The starting design was a 63-residue minibinder that laid two helices against a phage tail assembly protein from Lysinibacillus. Every structure and binding change described here came from a computational model, and none was observed experimentally.

Target sequence: MGKKEIKQVEVINENRLEKVFNEEGLENVIPLKRPVIFDGETFNEIVLDFEDMTGTDIEKAEAQFNAENPQNSLVMVKEMSKPFLAIVAAKAAKVHVDLIRSLSAPDYAKITTRTSFFLLSGK

Starting design: QSSFSEKTIKAILFLLWLLKEYPKFIKQVEEEEDEEEREEDIEDYEEDVAEFVEFALAIIAAN

Co-folded model of the target and the binder:
């Protein structure tokens, strides 16, 4: 991890449990650092609605992932695969996965990290 | 024998994933031409990662 991580750990110790339980740092509305134009529309944010996702949505995401590349069926921990995370994020946001994959590197990283945390923690 | 809770195991897996993804992100943004923009992207990413590390550590501490 980077050099800022040690300094932030010291600051974080004071209120971290309250933030987790209040979800102050768990953003479902992700403002885009670099807005995108997709199919003639400008997107300034992505809204990840995980609360409405069902097991069927996850199964459909797995089916889409496997269809993209037959070898994807061999991936054991899909929660650690960015191509899969992009599909889940697209379903949560009700957008085409190509929009998610067209985001700038920092925006894509933020969205896939948030999605991985949801799949691994349930939050 | 003691065992970790499922929530603790998943939080640890998430932390390992972040550790693996950090150098990939740094390599990807090294291609940005504007040094100030590259530094901003790295700082923003490091802040986001730090918040998720805090969330994962809080889950581990609670379980």
């Amino acid at each position: 991890m980077g050099k800022k991580e040690i300094k932030q750990v010291e600051v974080i110790n004071e209120n971290r449990l309250e933030k987790v339980f209040n979800e102050e740092g768990l953003e479902n509305v992700i403002p885009l650092k670099r807005p995108v134009i997709f199919d003639g529309e400008t997107f300034n944010e992505i809204v990840l609605d995980f609360e409405d996702m069902t097991g069927t949505d996850i199964e459909k995401a797995e089916a889409q992932f496997n269809a993209e590349n037959p070898q994807n069926s061999l991936v054991m921990v899909k929660e650690m695969s960015k191509p899969f995370l992009a599909i889940v994020a697209a379903k949560a946001a009700k957008v085409h996965v190509d929009l998610i994959r067209s985001l700038s590197a920092p925006d894509y990283a933020k969205i896939t990290t948030r999605t991985s945390f949801f799949l691994l923690s349930g939050k | 024998q003691s065992s970790f809770s499922e929530k603790t195991i998943k939080a640890i897996l998430f932390l390992l994933w972040l550790l693996k993804e950090y150098p990939k992100f740094i390599k990807q943004v090294e291609e940005e031409e504007d040094e100030e923009e590259r530094e901003e992207d790295i700082e923003d990413y490091e802040e986001d990662v730090a918040e998720f590390v805090e969330f994962a550590l809080a889950i581990i501490a609670a379980n």

The binder's first helix set Phe14 against the target's Thr113, Ser116, Phe117 and Leu120, while Trp17 lay among Met80, Lys82 and Leu85 and hydrogen-bonded to the Met80 backbone. From the second helix, Phe52, Phe55 and Ile59 converged on the target's Phe117. Acidic binder side chains paired with the target's Lys33, Arg34, Lys82 and Lys110. Each candidate was compared with the parent sequence, the best design up to that point.

## Candidate 1

K20Y+Q28G+L57M+I59M scored far below the parent sequence and gave no reliable pose. Gln28 had rested on the target's Ala105 and Ile59 on Phe117, while the other two positions were peripheral. Glycine may have loosened the first helix, but no replacement could be singled out.

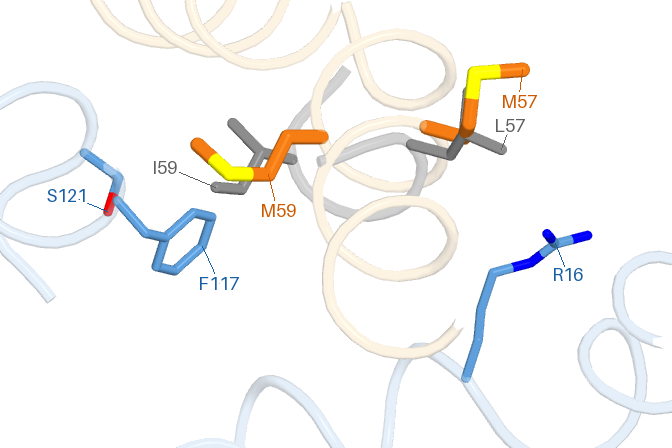
I59M and L57M overlaid on the parent pose near target Arg16, Phe117 and Ser121, with old side chains gray, new ones orange and target residues blue. These views use one predicted model apiece and draw its polar contacts as dashes; the text follows the consensus of the predictions, so the two can differ.

## Candidate 2

With E21W+E37Y+A50N+E54N, predicted affinity decreased sharply, and the model could not place the binder confidently. Positions 50 and 54 had made little or no contact. Glu21 and Glu37, however, had formed salt bridges with the target's Lys82 and Arg34, which neutral aromatics could not reproduce.

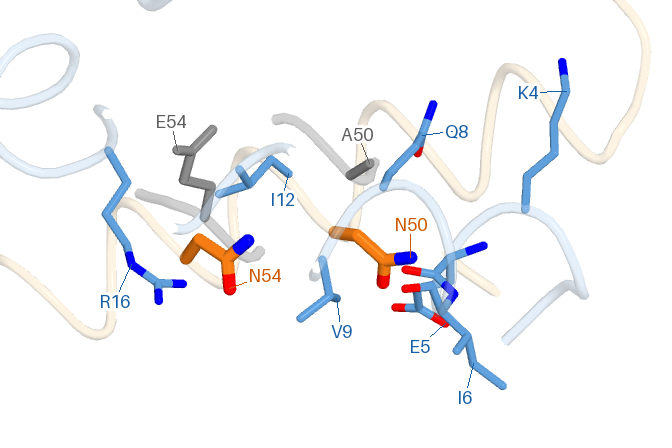
E54N and A50N overlaid on the parent pose near target Val9, Ile12 and Arg16.

## Candidate 3

E21Q alone was predicted to be very harmful, leaving the pose uncertain. Glutamine keeps nearly the shape of glutamate without its charge, so the first helix probably relied on the salt bridge to the target's Lys82.

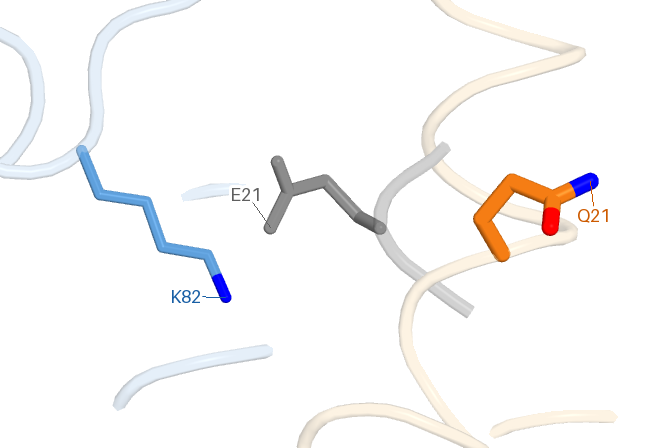
E21Q overlaid on the parent pose beside target Lys82.

## Candidate 4

F25N+E32R+E40F+F55Q made a far poorer predicted binder, with no dependable pose. Phe25 had covered the target's Ala105, Pro106 and Ala109, and Phe55 a patch including Leu26 and Phe117. Polar amides plausibly suited neither surface, though two acids near the target's Lys33 and Arg34 disappeared too.

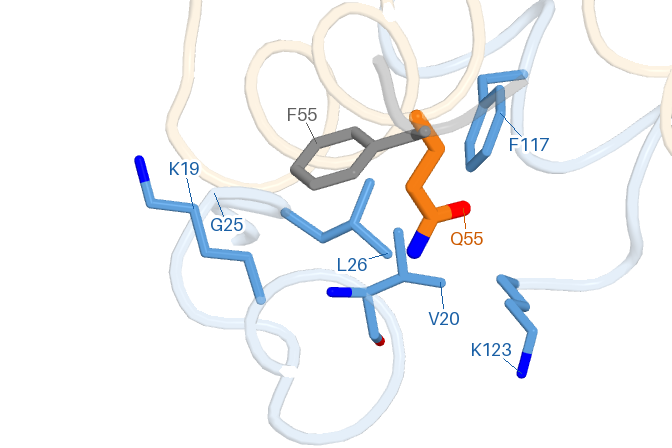
F55Q overlaid on the parent pose near target Val20, Leu26 and Phe117.

## Candidate 5

K10V+D41N+F52G+L57H was expected to be a much weaker binder, and its placement was unresolved. Glycine removed the ring that had lain on the target's Thr113, Arg114 and Phe117. Asparagine neutralized Asp41, the partner of target Lys33 and Arg34. Either loss might have been costly.

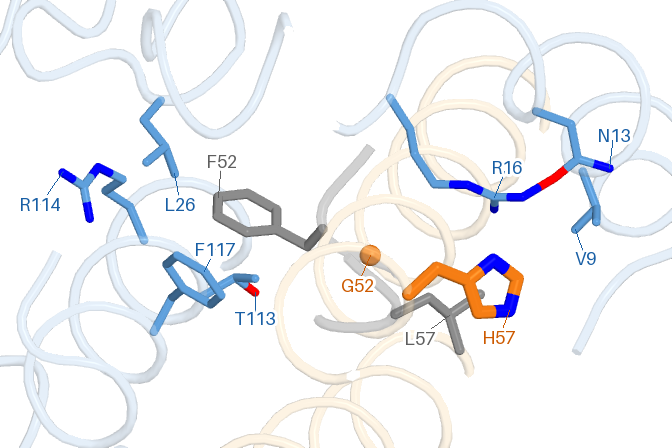
F52G and L57H overlaid on the parent pose near target Arg16, Thr113, Arg114 and Phe117.

## Candidate 6

Predicted affinity fell steeply with D41V+F52D+E54K+F55I, and no convincing pose emerged. Valine could not maintain the Asp41 salt bridges, and both rings on the second helix that met the target's Phe117 were gone. Burying aspartate there would probably have been unfavorable.

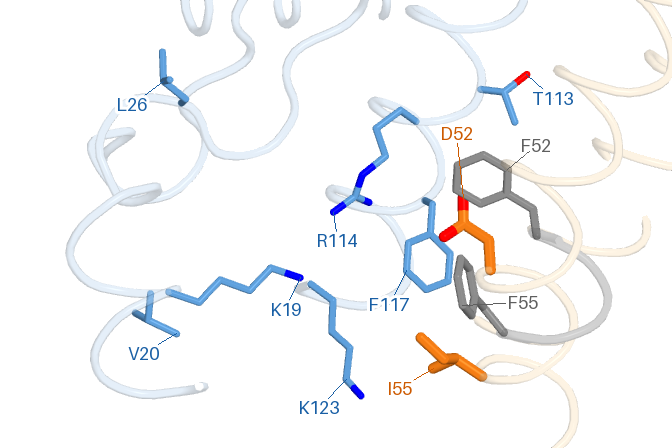
F55I and F52D near target Leu26, Thr113, Arg114 and Phe117.

## Candidate 7

K10R+L13A+E37Q+E40D scored above the parent sequence and took its place. Arg10 lay on the target's Leu120 as lysine had, and position 13 still only grazed Met80. Gln37 stayed against Arg34 but gave up the salt bridge. Where Glu40 had hardly reached the target's Lys33, the shorter Asp40 made a salt bridge and a backbone hydrogen bond. That pairing may have helped, although it was never tested alone.

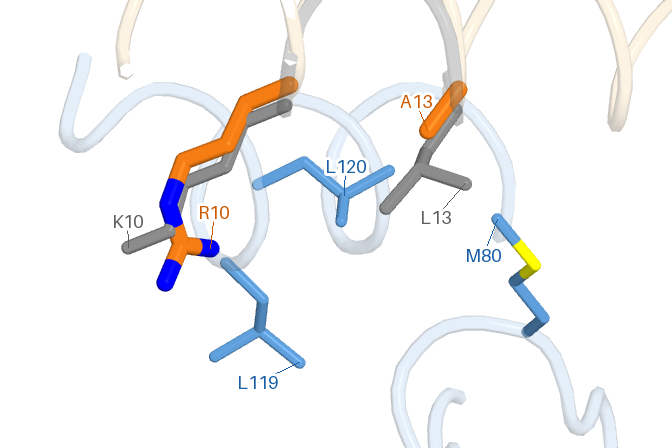
K10R and L13A near target Met80, Leu119 and Leu120.

## Candidate 8

A11M increased predicted affinity and was carried forward. Alanine had made no lasting contact, whereas methionine reached the target's Phe117, Leu120 and Ser121. Its long, flexible, nonpolar side chain appeared to extend the hydrophobic interface beside the binder's Phe14.

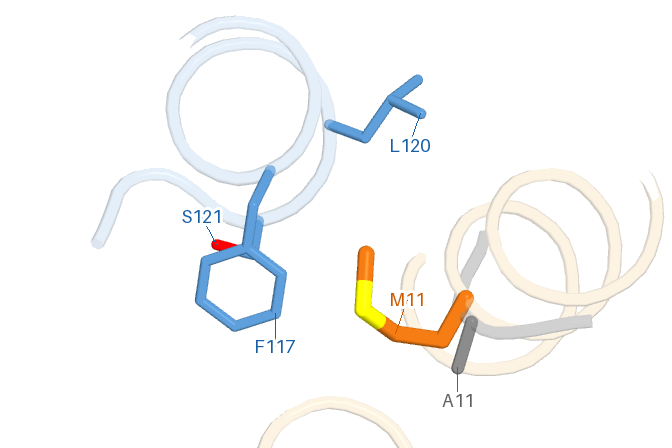
A11M beside target Phe117, Leu120 and Ser121.

## Candidate 9

Y45H was a much poorer predicted binder, lacking a trustworthy pose. Tyr45 had rested on the target's Ala109, and the smaller, more polar histidine may have covered it less well. That modest contact did not fully explain so large an effect.

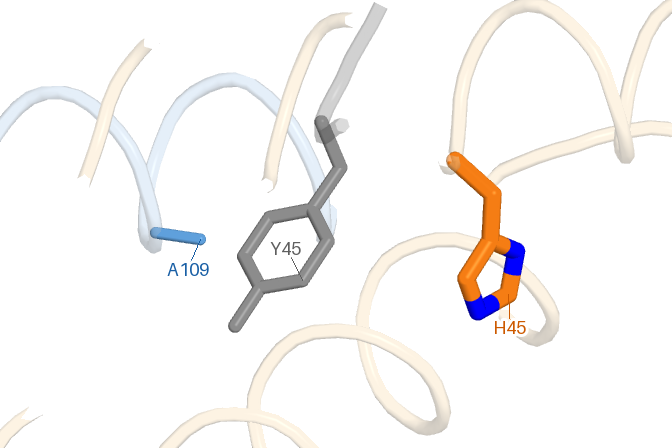
Y45H overlaid on the parent pose beside target Ala109.

## Candidate 10

D48Y was predicted to be harmless, scoring level with the parent sequence, which was kept. Tyrosine lost the salt bridge to the target's Lys110 but lay against that residue and Thr113. The binder's Asp44 switched from Lys33 to Lys110 while Asp40 paired with Lys33, perhaps compensating.

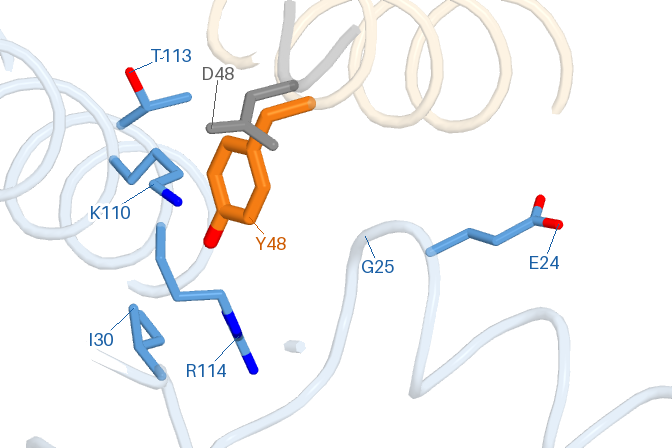
D48Y near target Lys110, Thr113 and Arg114.

## Candidate 11

F14Q+D41I+D48Q+I59E scored far below the parent sequence, without a credible pose. Two nonpolar contacts with the target's Phe117 became polar, and the acids facing Lys33, Arg34 and Lys110 became neutral. Both kinds of complementarity probably suffered.

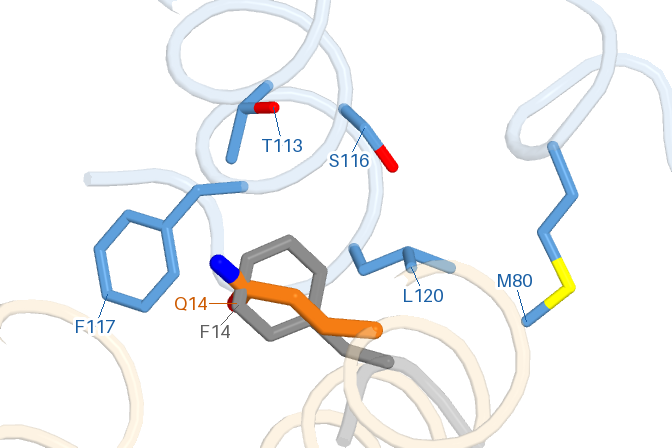
F14Q overlaid on the parent pose near target Thr113, Ser116, Phe117 and Leu120.

## Candidate 12

For F14W, predicted affinity decreased greatly. Phenylalanine had nestled among the target's Thr113, Ser116, Phe117 and Leu120, but the binder now shifted and tryptophan found no steady contact. The site seemed unable to accommodate the larger ring system.

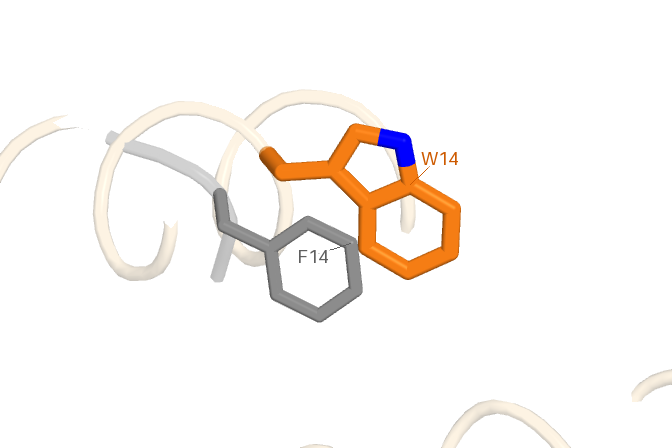
F14W with the old binder laid onto the new pose, and no target residue near enough to draw.

## Candidate 13

F52M left predicted affinity essentially unchanged and was not adopted. Methionine retained the contacts with the target's Thr113 and Phe117 but not Arg114, and the binder's Phe55 lost touch with Gly25. Nonpolar bulk apparently mattered more here than aromaticity.

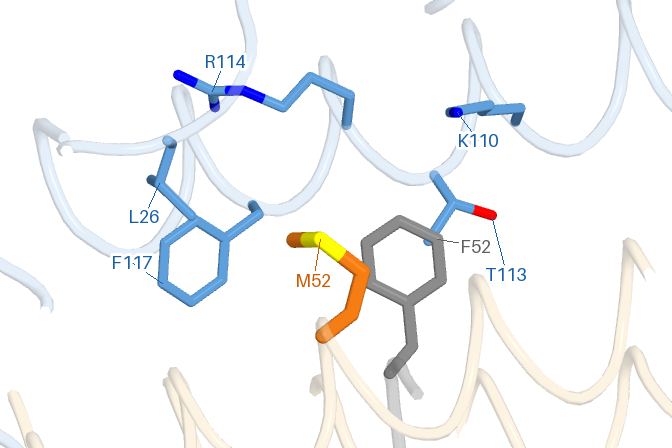
F52M near target Thr113, Arg114 and Phe117.

## Candidate 14

R10E+L18R+D41N+Y45E was predicted to be severely harmful, and the pose became indeterminate. It placed charges at positions that had met the target's Leu120 and Ala109 and brushed Thr113, and it neutralized Asp41. Given the Y45H result, losing Tyr45 might have sufficed.

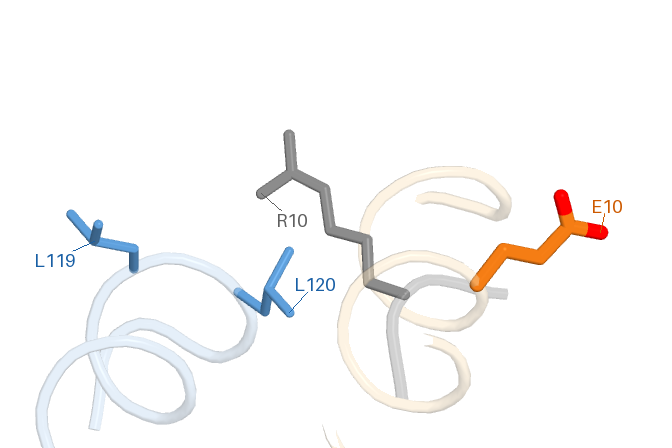
R10E overlaid on the parent pose near target Leu119 and Leu120.

## Candidate 15

Q28M scored about the same as the parent sequence, so glutamine stayed. Both side chains rested on the target's Ala105, suggesting that this edge position gained little from added hydrophobicity.

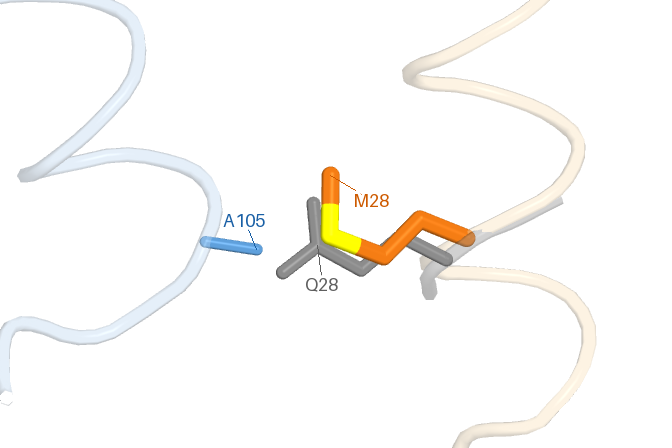
Q28M beside target Ala105.

## Candidate 16

R10K+W17Y+Q37E+D41E was expected to be a far weaker binder and yielded no secure pose. Two replacements merely restored starting residues, which cast suspicion on the others. Tyrosine lacked the breadth and ring NH of Trp17, which had hydrogen-bonded to the target's Met80, and glutamate lengthened the acid facing Lys33 and Arg34.

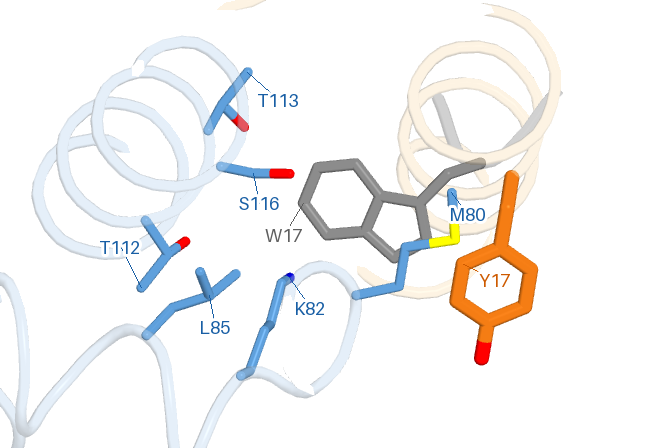
W17Y overlaid on the parent pose near target Met80, Lys82 and Leu85.

## Candidate 17

W17Y+Q28E+D41E+F52Q also scored far below the parent sequence. Tyr17 still touched the target's Met80, Leu85 and Ser116, but lost the backbone hydrogen bond and the contacts with Lys82 and Thr113. Glu41 kept Pro106 but neither salt bridge, suggesting that length mattered as well as charge. Gln52 lost Thr113, while Glu28 stayed on Ala105. New hydrogen bonds from the binder's Arg10 and Lys20 evidently did not compensate.

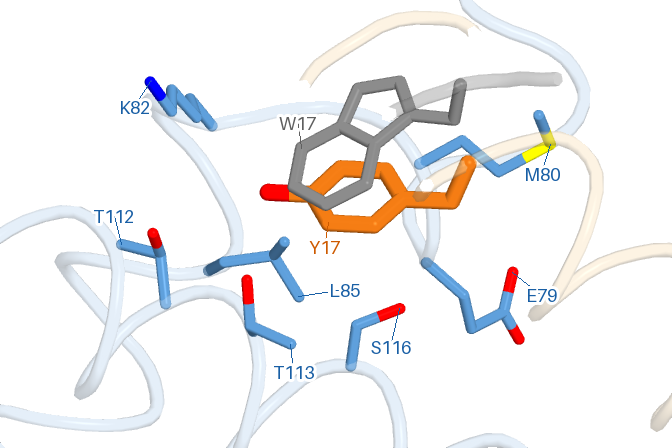
W17Y near target Met80, Lys82, Leu85, Thr113 and Ser116.

## Candidate 18

M11L+F25L+Q37W+F55Y made a much poorer predicted binder. Leu11 reached only the target's Ser121, and Leu25 left the Ala105, Pro106 and Ala109 patch, which Trp37 occupied instead of meeting Arg34. Tyr55 kept Leu26 and Phe117 and traded Gly25 for Phe21, while the binder's Ile59 lost Phe117. The rearranged packing seemed an inferior fit, though no single cause was isolated.

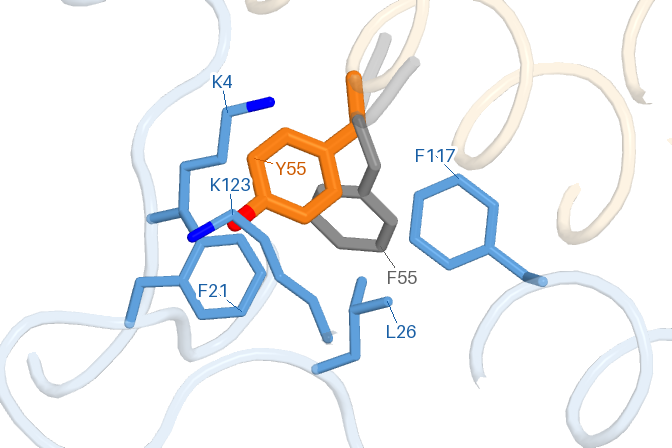
F55Y near target Phe21, Leu26 and Phe117, with the old binder laid onto the new pose.

## Candidate 19

With F14Y+L18A+F25I+V29T, predicted affinity dropped heavily and the pose was left in doubt. Leu18 and Val29 had only skimmed the target. Likelier causes were the hydroxyl added in the apparently tight site beside target Phe117 and the loss of the ring covering Pro106.

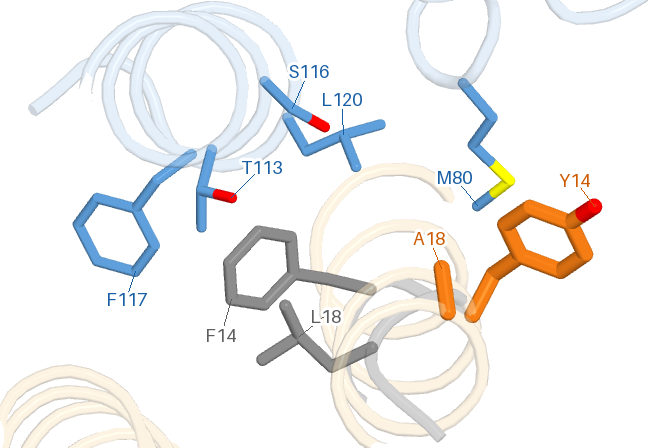
F14Y and L18A overlaid on the parent pose near target Thr113, Phe117 and Leu120.

## The final design

Candidate 8, carrying K10R+A11M+L13A+E37Q+E40D, was the best overall. It was expected to be a far stronger binder than the starting design, and its interface was modelled confidently. The Asp40 pairing did not persist in this model, although the binder's Glu32 formed a salt bridge with the target's Arg34.

Final sequence: QSSFSEKTIRMIAFLLWLLKEYPKFIKQVEEEEDEEQREDDIEDYEEDVAEFVEFALAIIAAN

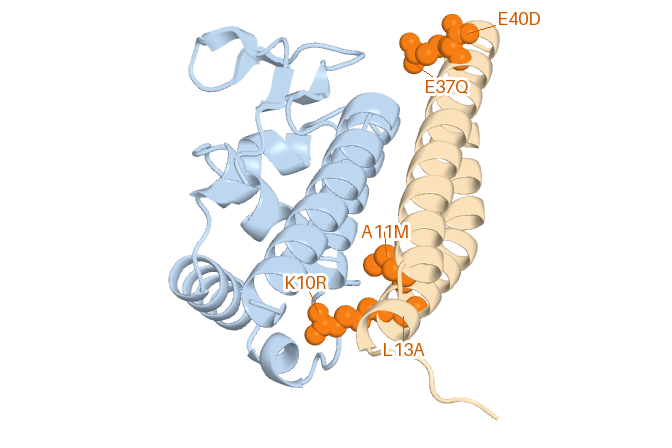
The final complex, with the target pale blue, the binder pale orange and side chains differing from the start as orange spheres.

The predictions favored close nonpolar coverage of the target helix running from Ala105 to Ser121. Around its Phe117, that meant methionine at binder position 11, phenylalanine at 14, and phenylalanine or methionine at 52, supported by Phe55 and Ile59. Further along, the best design kept Trp17 against the target's Met80, Phe25 over Pro106 and Tyr45 on Ala109.

They also favored acids facing the target's basic residues: Glu21 for Lys82 and, on evidence from combined replacements only, the short Asp41 for Lys33 and Arg34. Positions 28 and 48 allowed some freedom. The changes to avoid, according to the predictions, were enlarging Phe14, neutralizing Glu21, exchanging Tyr45 for histidine and, less certainly, shrinking Trp17 or Phe25 or putting polar side chains against the target's Phe117.